# A nanobody against a plasmid stabilization protein

The target is a plasmid stabilization protein, or possibly one domain of it, and the binder is a nanobody. All structures and binding changes here come from computer prediction, and none is measured in the lab.

Target sequence: MTIPCQVKFIDDELEKAFNSLSDEDPVKKAIIRAIQNIREDYQAGEYIPKNKIPKAYLKKYGINNVRVYDLPSAWRLMYTITGSSEIGIISVILDWMNHKDYEKLFGF

Starting nanobody: EVQLVESGGGQVETGGSLRLSCQASGSTSSIGWMAWFRQRPGKEREFVATIYFYDGLTTYGSSVKGRFTISRDNAKSTVYLQMNSLKPEDTAVYYCYARAILGSSWGQGTQVTVSS

The two are predicted to dock like this:
């Protein structure tokens, strides 16, 4: 079952930077497609076990759940879920990074 | 925490060149990508160039592609913007940006003025 959601960025500076990237940027193109898929179903990305969530996420913003959407060319898009199916679900874009940085950050 | 300091701005005539530098300090190992933005007089801040740290992928705004080059010196934690064939419309405050884990950092900006 797919569950639609709104998609937002964690902060205005990240959103501004993203929107300003070139339309020909392959990472931007991949993120746009990922956001479209996440809007249609917040479960499009894979759930990250709670014990793998970086401490910086927990301490800085109280983020206690993370999903990761695989992008082409070994990129990863991280997002967190807030709200509920009853009152509206919001997927919040946290970061995107290459696979190697992702493995270092999440301890894989 | 990442701190960014830009340098290298100044005045130059049309057709000239400048090289901007952005030195990163603090938790620089967490930086995933850096970028240059600019704010032209009376305009909103706009994208100039990005460099992704892991694979070195670079991207450019359409108005600067072919004239500007972003590069990185890992040994000095420094990102550069080589600006060639400068035009009056390149006049702006240029800002360095870094995205690290859950954090954006901006430099103070450096003025570039291109005279006719």

Residues are numbered sequentially along each chain, not by an antibody scheme. The site spans several target helices, strands and loops. At the start, the nanobody's CDR2 loop lies near target D25 and W75, CDR3 reaches target D11, Y57, Y61 and D95, and the framework covers target A17 and S20.

Each trial makes its swaps in the reference, the best design so far, and is compared with it. Swaps are always in the binder and come in pairs, so their individual effects are uncertain.

## CDR2 and the binder's other aromatic residues

Q: What happens with Y to N at position 52 and D to L at position 55?

A: The pair is predicted to weaken binding greatly. In the reference, binder Y52 hydrogen-bonds to target D25 and rests against V27 and W75, while binder D55 only grazes W75. The variant cannot be placed reliably, so its contacts are unknown, but asparagine probably lacks the reach and surface of tyrosine.

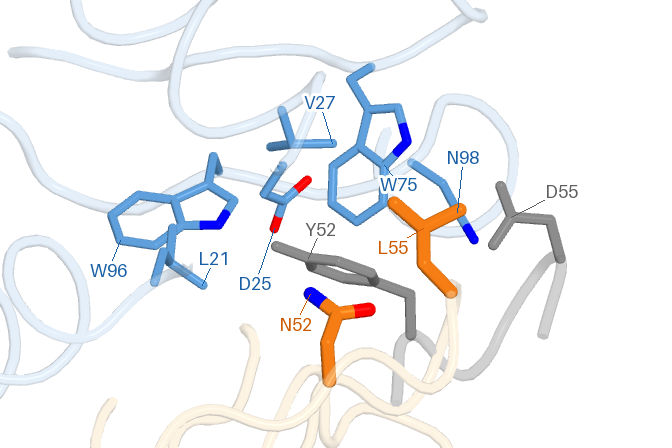
Y to N at 52 and D to L at 55 near target D25, V27 and W75, with old side chains gray, new ones orange and target residues blue. The close-ups each come from a single predicted structure, whose polar contacts are dashed; a bond that most other predictions lack is treated as absent in the text.

Q: How about W to V at position 33 with Y to V at position 97?

A: Predicted binding weakens sharply. Binder W33 lies against target W96, and binder Y97 against target A17. No trustworthy complex emerges with the valines, which may be too small to fill the space left by the rings.

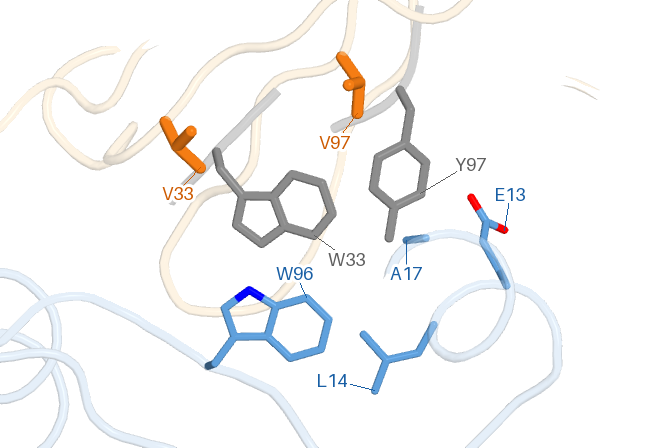
W to V at 33 and Y to V at 97, beside target A17 and W96.

Q: What do Y to V at position 54 and A to G at position 100 do?

A: They are predicted to weaken binding substantially, leaving its geometry uncertain. In the reference, binder Y54 covers target N98 and K100, and binder A100 brushes target D95. Lost surface or a floppier CDR3 could be responsible.

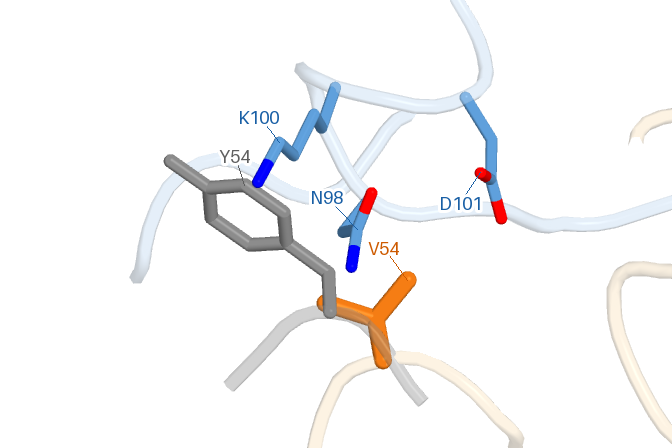
Y to V at 54, near target N98, K100 and D101.

Q: What follows from Y to E at position 52 and L to I at position 57?

A: Much weaker binding is predicted, with no dependable arrangement. Glutamate would put a negative charge where binder Y52 bonds to target D25, also an acid. Isoleucine may also alter the fit of binder L57 against target P26. The starting design remains the reference.

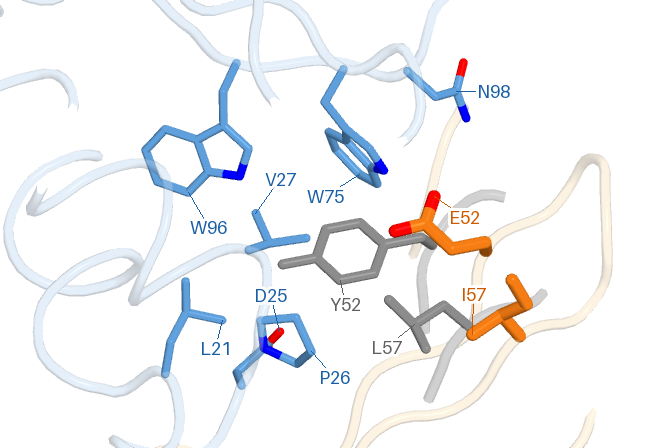
Y to E at 52 and L to I at 57, near target D25, P26 and W75.

## CDR3 and the surrounding contacts

Q: What comes of I to L at position 101 and S to K at position 104?

A: These swaps are predicted to strengthen binding, and both enter the reference. Binder L101 keeps the isoleucine's contacts with target Y57 and L105 and adds P54. Binder S104 hardly meets the target, whereas the longer, positive lysine forms a salt bridge with target E13, a plausible source of the gain.

The whole nanobody also shifts. Its W33 trades contact with target W96 for a hydrogen bond to D95, and its E44 pairs with target K16. Its F37 moves from target S20 toward E13, and its F47 leaves target L21.

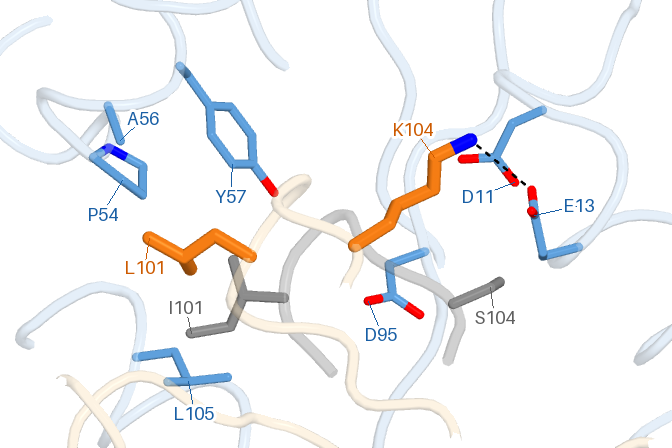
I to L at 101 and S to K at 104, with target E13, P54, Y57 and L105.

Q: In this arrangement, what do Y to N at position 52 and L to I at position 102 do?

A: They are predicted to weaken binding severely. Binder Y52 now nestles among target W75, M97 and D101 and hydrogen-bonds to W96, while binder L102 sits against target Y57, Y61 and L94. The variant has no reliable placement, and either a smaller residue at 52 or different branching at 102 could spoil the fit.

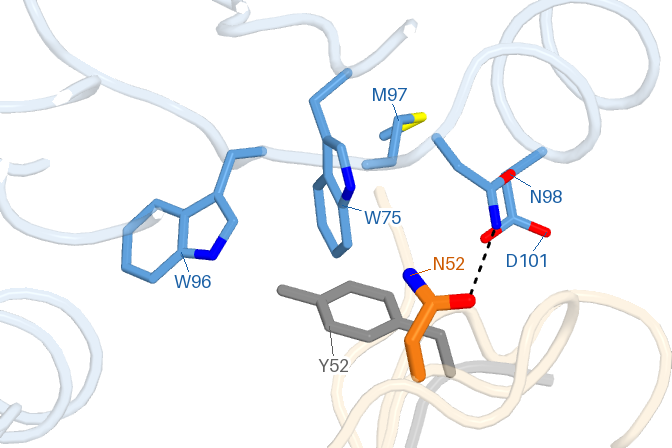
Y to N at 52, among target W75, W96, M97 and D101.

Q: And G to Q at position 32 with W to Y at position 33?

A: Predicted binding weakens steeply, and the complex becomes uncertain. Binder G32 lies just within reach of target D101 and L105, where glutamine may crowd. Tyrosine may also be unable to reproduce the hydrogen bond from binder W33 to target D95.

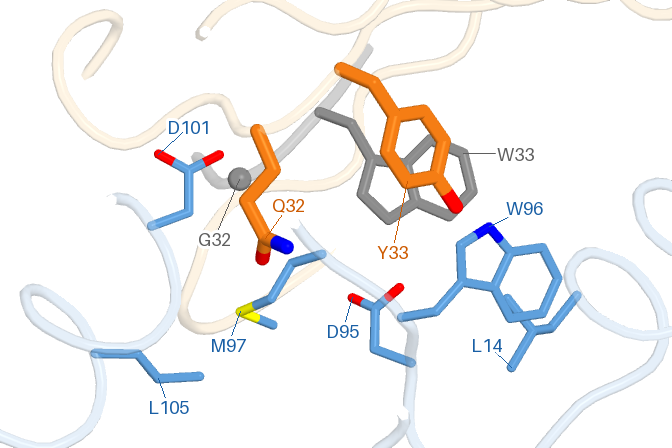
G to Q at 32 and W to Y at 33, near target D95, D101 and L105.

## CDR2 beside target W75, and the turn of CDR3

Q: What is the effect of F to W at position 53 and L to D at position 57?

A: Binding is predicted to strengthen, so both swaps are carried forward. Either ring at binder 53 only skims target D101, and binder D57 keeps the leucine's contact with target W75 but loses N98. Elsewhere, binder L102 gains target I10, and binder W106 loses its hydrogen bond to target E13. These contacts do not clearly explain the gain.

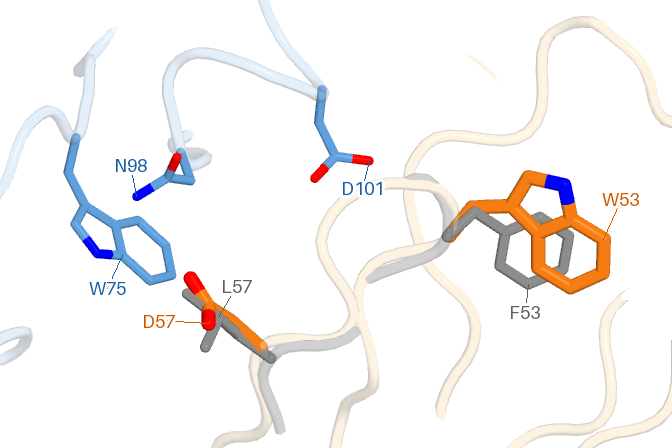
F to W at 53 and L to D at 57, near target W75, N98 and D101.

Q: How do D to Q at position 57 and G to F at position 103 fare?

A: Together they are predicted to weaken binding. Binder 57 touches target W75 either way. The backbone of binder G103 hydrogen-bonds to target Y61, but phenylalanine loses that bond and only brushes Y57 and Y61. Binder A100 and L101 gain contacts, yet binder R99 loses its salt bridge to target D95, suggesting that the bulky ring displaces the loop.

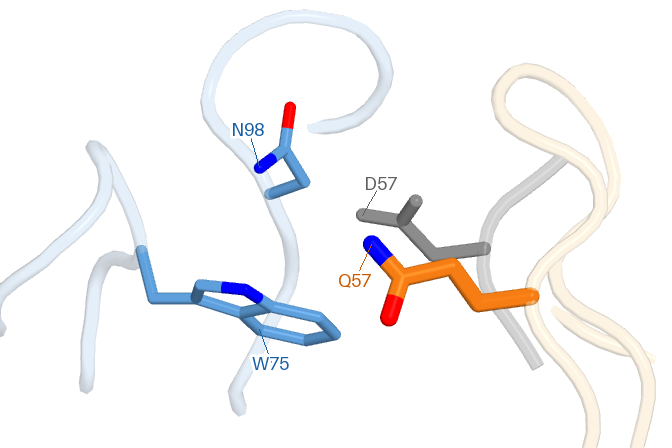
D to Q at 57, beside target W75 and N98.

Q: What about D to S at position 55 and G to N at position 103?

A: This pair is predicted to strengthen binding and joins the reference. Binder D55 sits close to target D101, acid against acid. Serine gives up contact with target K100 but replaces that repulsion with a side-chain hydrogen bond. Binder N103 keeps the backbone bond to target Y61 and adds side-chain bonds to K60 and Y61. Both swaps plausibly help, although binder D57 now lies near the like charge of target D101.

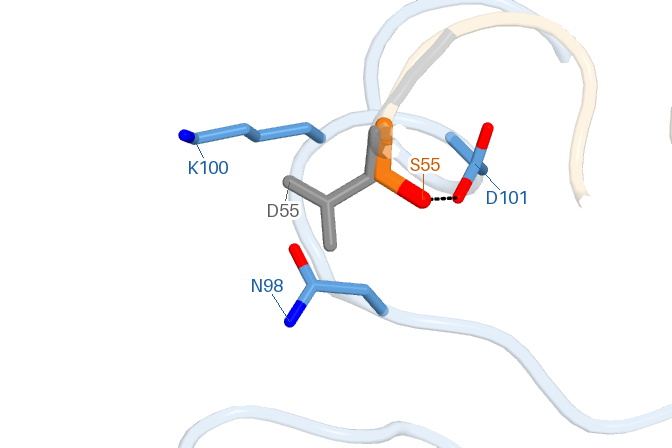
D to S at 55, near target N98, K100 and D101.

## The patches around target W96 and Y61

Q: What results from Y to F at position 52 and T to H at position 59?

A: The prediction is weaker binding. Binder F52 keeps the ring contacts but loses the hydrogen bonds to target W96, which suggests that the tyrosine hydroxyl matters. Binder H59 reaches target L21, V27 and D25, where threonine merely grazes L21. Meanwhile, binder E44 and S62 lose their hold on target K16, S20 and S22.

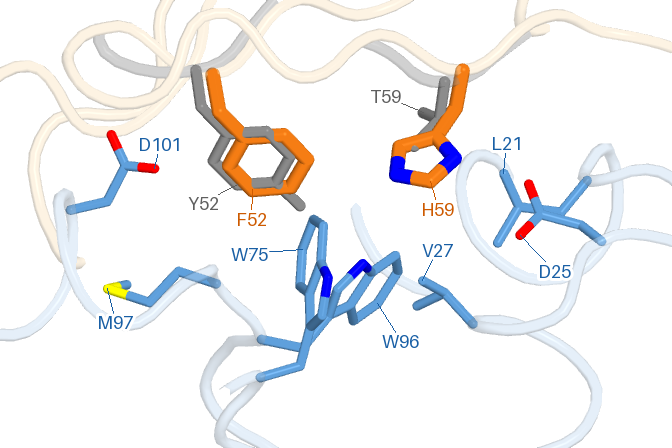
Y to F at 52 and T to H at 59, with target L21, D25, V27 and W96.

Q: Where do G to I at position 32 and S to Y at position 55 lead?

A: They are predicted to weaken binding. Binder I32 gains contact with target M97 and L105. Binder Y55, however, leans on target K100 and loses the serine's hydrogen bonds to D101, and binder Y52 also parts from that acid. The added surface apparently does not repay the loss.

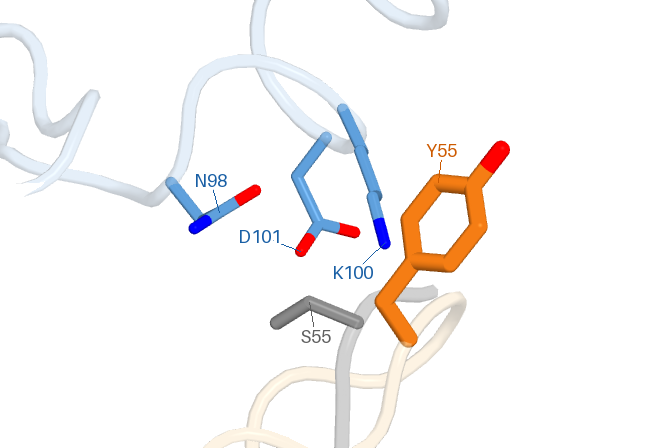
S to Y at 55, near target N98, K100 and D101.

Q: What do Y to V at position 52 and L to E at position 102 bring?

A: Far weaker binding is predicted, without a credible complex. Valine cannot supply the bonds from binder Y52 to target W96. Glutamate would put a charge into the largely hydrophobic patch of target I10, Y57, Y61 and L94, which is probably costly.

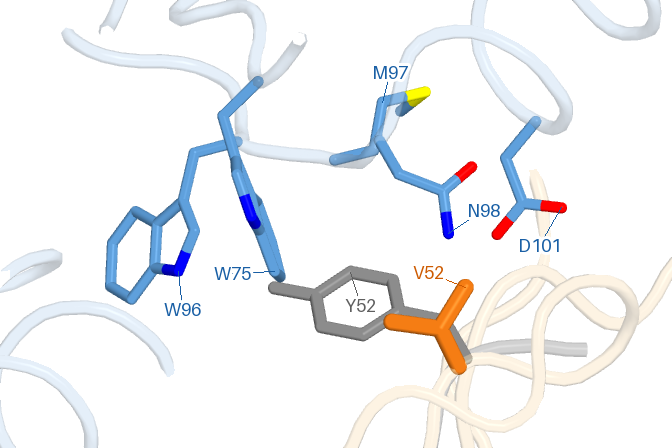
Y to V at 52, among target W75, W96, M97 and D101.

Q: How does the design respond to R to K at position 99 and L to F at position 102?

A: Predicted binding weakens greatly. Binder R99 forms salt bridges with target D11 and D95, whereas lysine only bonds to the backbone of L94. Arginine's broad charged tip seems better suited to spanning the acids. Binder F102 also leaves the leucine's patch and scarcely meets target Y57.

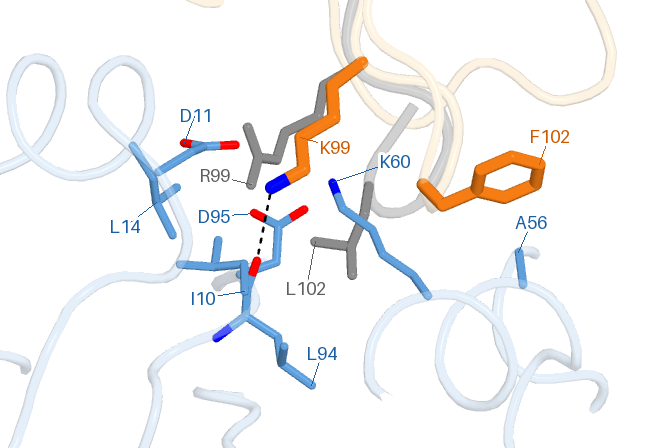
R to K at 99 and L to F at 102, near target I10, D11, L94 and D95.

Q: What if Y to L at position 54 accompanies L to F at position 102?

A: The combination is predicted to weaken binding. Binder L54 retains the tyrosine's backbone bond to target D101 and its contact with target K104. Binder F102 moves toward target P54 and A56, abandoning I10, Y61 and L94, and binder N103 loses its backbone bond to Y61. The disturbance in CDR3 looks the likelier cause.

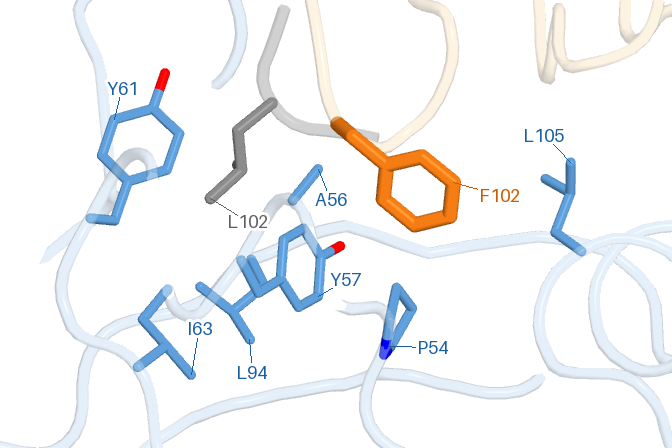
L to F at 102, with target P54, A56, Y57, Y61 and L94.

Q: And if Y to R at position 52 accompanies L to F at position 102?

A: A large weakening of binding is predicted. Here binder F102 stays in the leucine's patch and adds target I63. Binder R52 gives up the ring contacts with target W75, W96 and M97 and pairs with D95, while binder W33 and R99 lose their bonds to that acid. The new arginine may be displacing them.

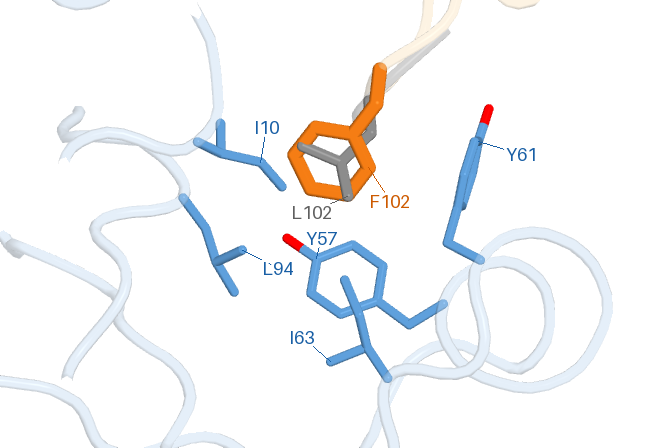
L to F at 102, among target I10, Y57, Y61, I63 and L94.

## The surface near target P54 and Y57

Q: What is the outcome of Y to I at position 52 and L to I at position 101?

A: Binding is predicted to weaken drastically, and no firm arrangement appears. Isoleucine at binder 101 is the starting residue and can contact target Y57 and L105, so suspicion falls mainly on losing the ring and hydroxyl of binder Y52.

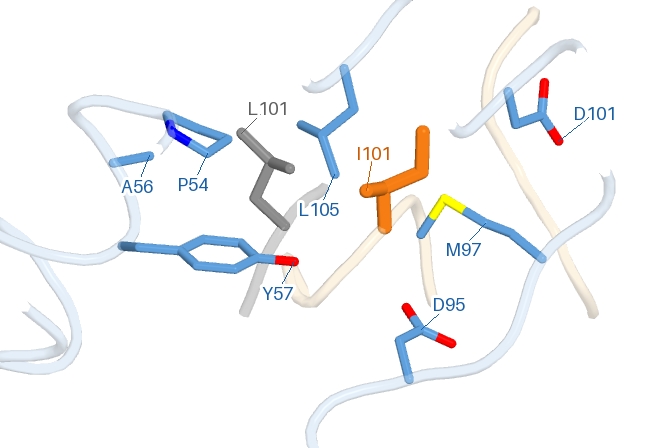
L to I at 101, near target P54, Y57 and L105.

Q: What happens with D to L at position 57 and L to D at position 101?

A: Predicted binding stays about the same, and the reference stands. Binder L57 removes the like charge near target D101 and regains N98. The aspartate at binder 101 loses target P54 and L105, keeps Y57 and adds A56. A gain and a loss may cancel.

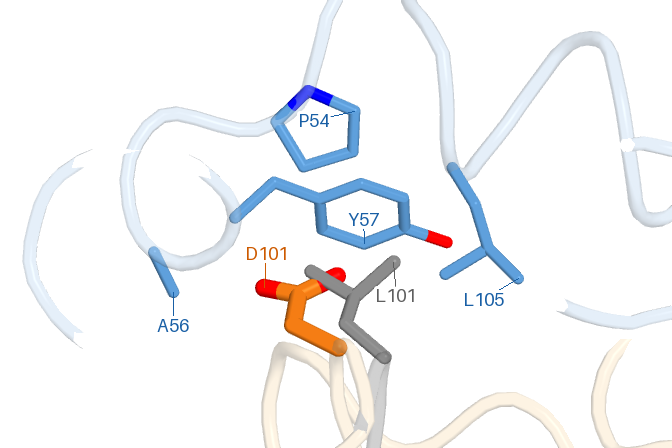
L to D at 101, with target P54, A56, Y57 and L105.

Q: What do Y to L at position 54 and L to F at position 101 achieve?

A: They leave predicted binding essentially unchanged, and neither is kept. Binder L54 preserves the contacts with target D101 and K104 and adds K100. Binder F101 covers the leucine's partners plus target A56. This tolerance of L54 suggests that F102 causes the weakening when those two are paired.

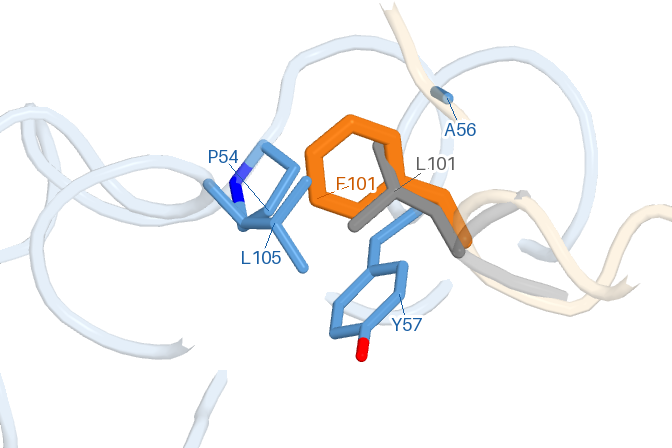
L to F at 101, with target P54, A56, Y57 and L105.

## The whole interface

The best design is the last reference, with W53, S55, D57, L101, N103 and K104 swapped in. It has a confidently modelled interface and is predicted to bind far more strongly than the start.

Final nanobody: EVQLVESGGGQVETGGSLRLSCQASGSTSSIGWMAWFRQRPGKEREFVATIYWYSGDTTYGSSVKGRFTISRDNAKSTVYLQMNSLKPEDTAVYYCYARALLNKSWGQGTQVTVSS

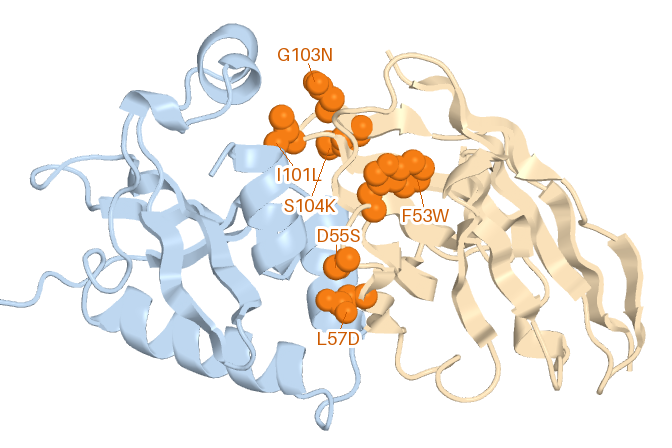
The final complex, with the target pale blue, the binder pale orange and side chains that differ from the start as orange spheres.

The predictions favor a tyrosine at binder 52, with its ring among target W75, W96 and M97 and its hydroxyl available for bonding. They also favor leucine at binder 102, against target I10, Y57, Y61 and L94. Every pair that replaces either residue is predicted to weaken binding, though no swap is tested alone.

The target's acids appear to want well-placed partners: binder R99 for D11 and D95, binder W33 for D95, binder K104 for D11 and E13, and a small, neutral serine at binder 55 for D101. Asparagine at binder 103 suits target K60 and Y61. Binder positions 54, 57 and 101 seem more tolerant.

The predictions argue against bulk at binder 32, 55 and 103, against an acid at 55 or 102, and against trading established hydrogen bonds and salt bridges for extra surface.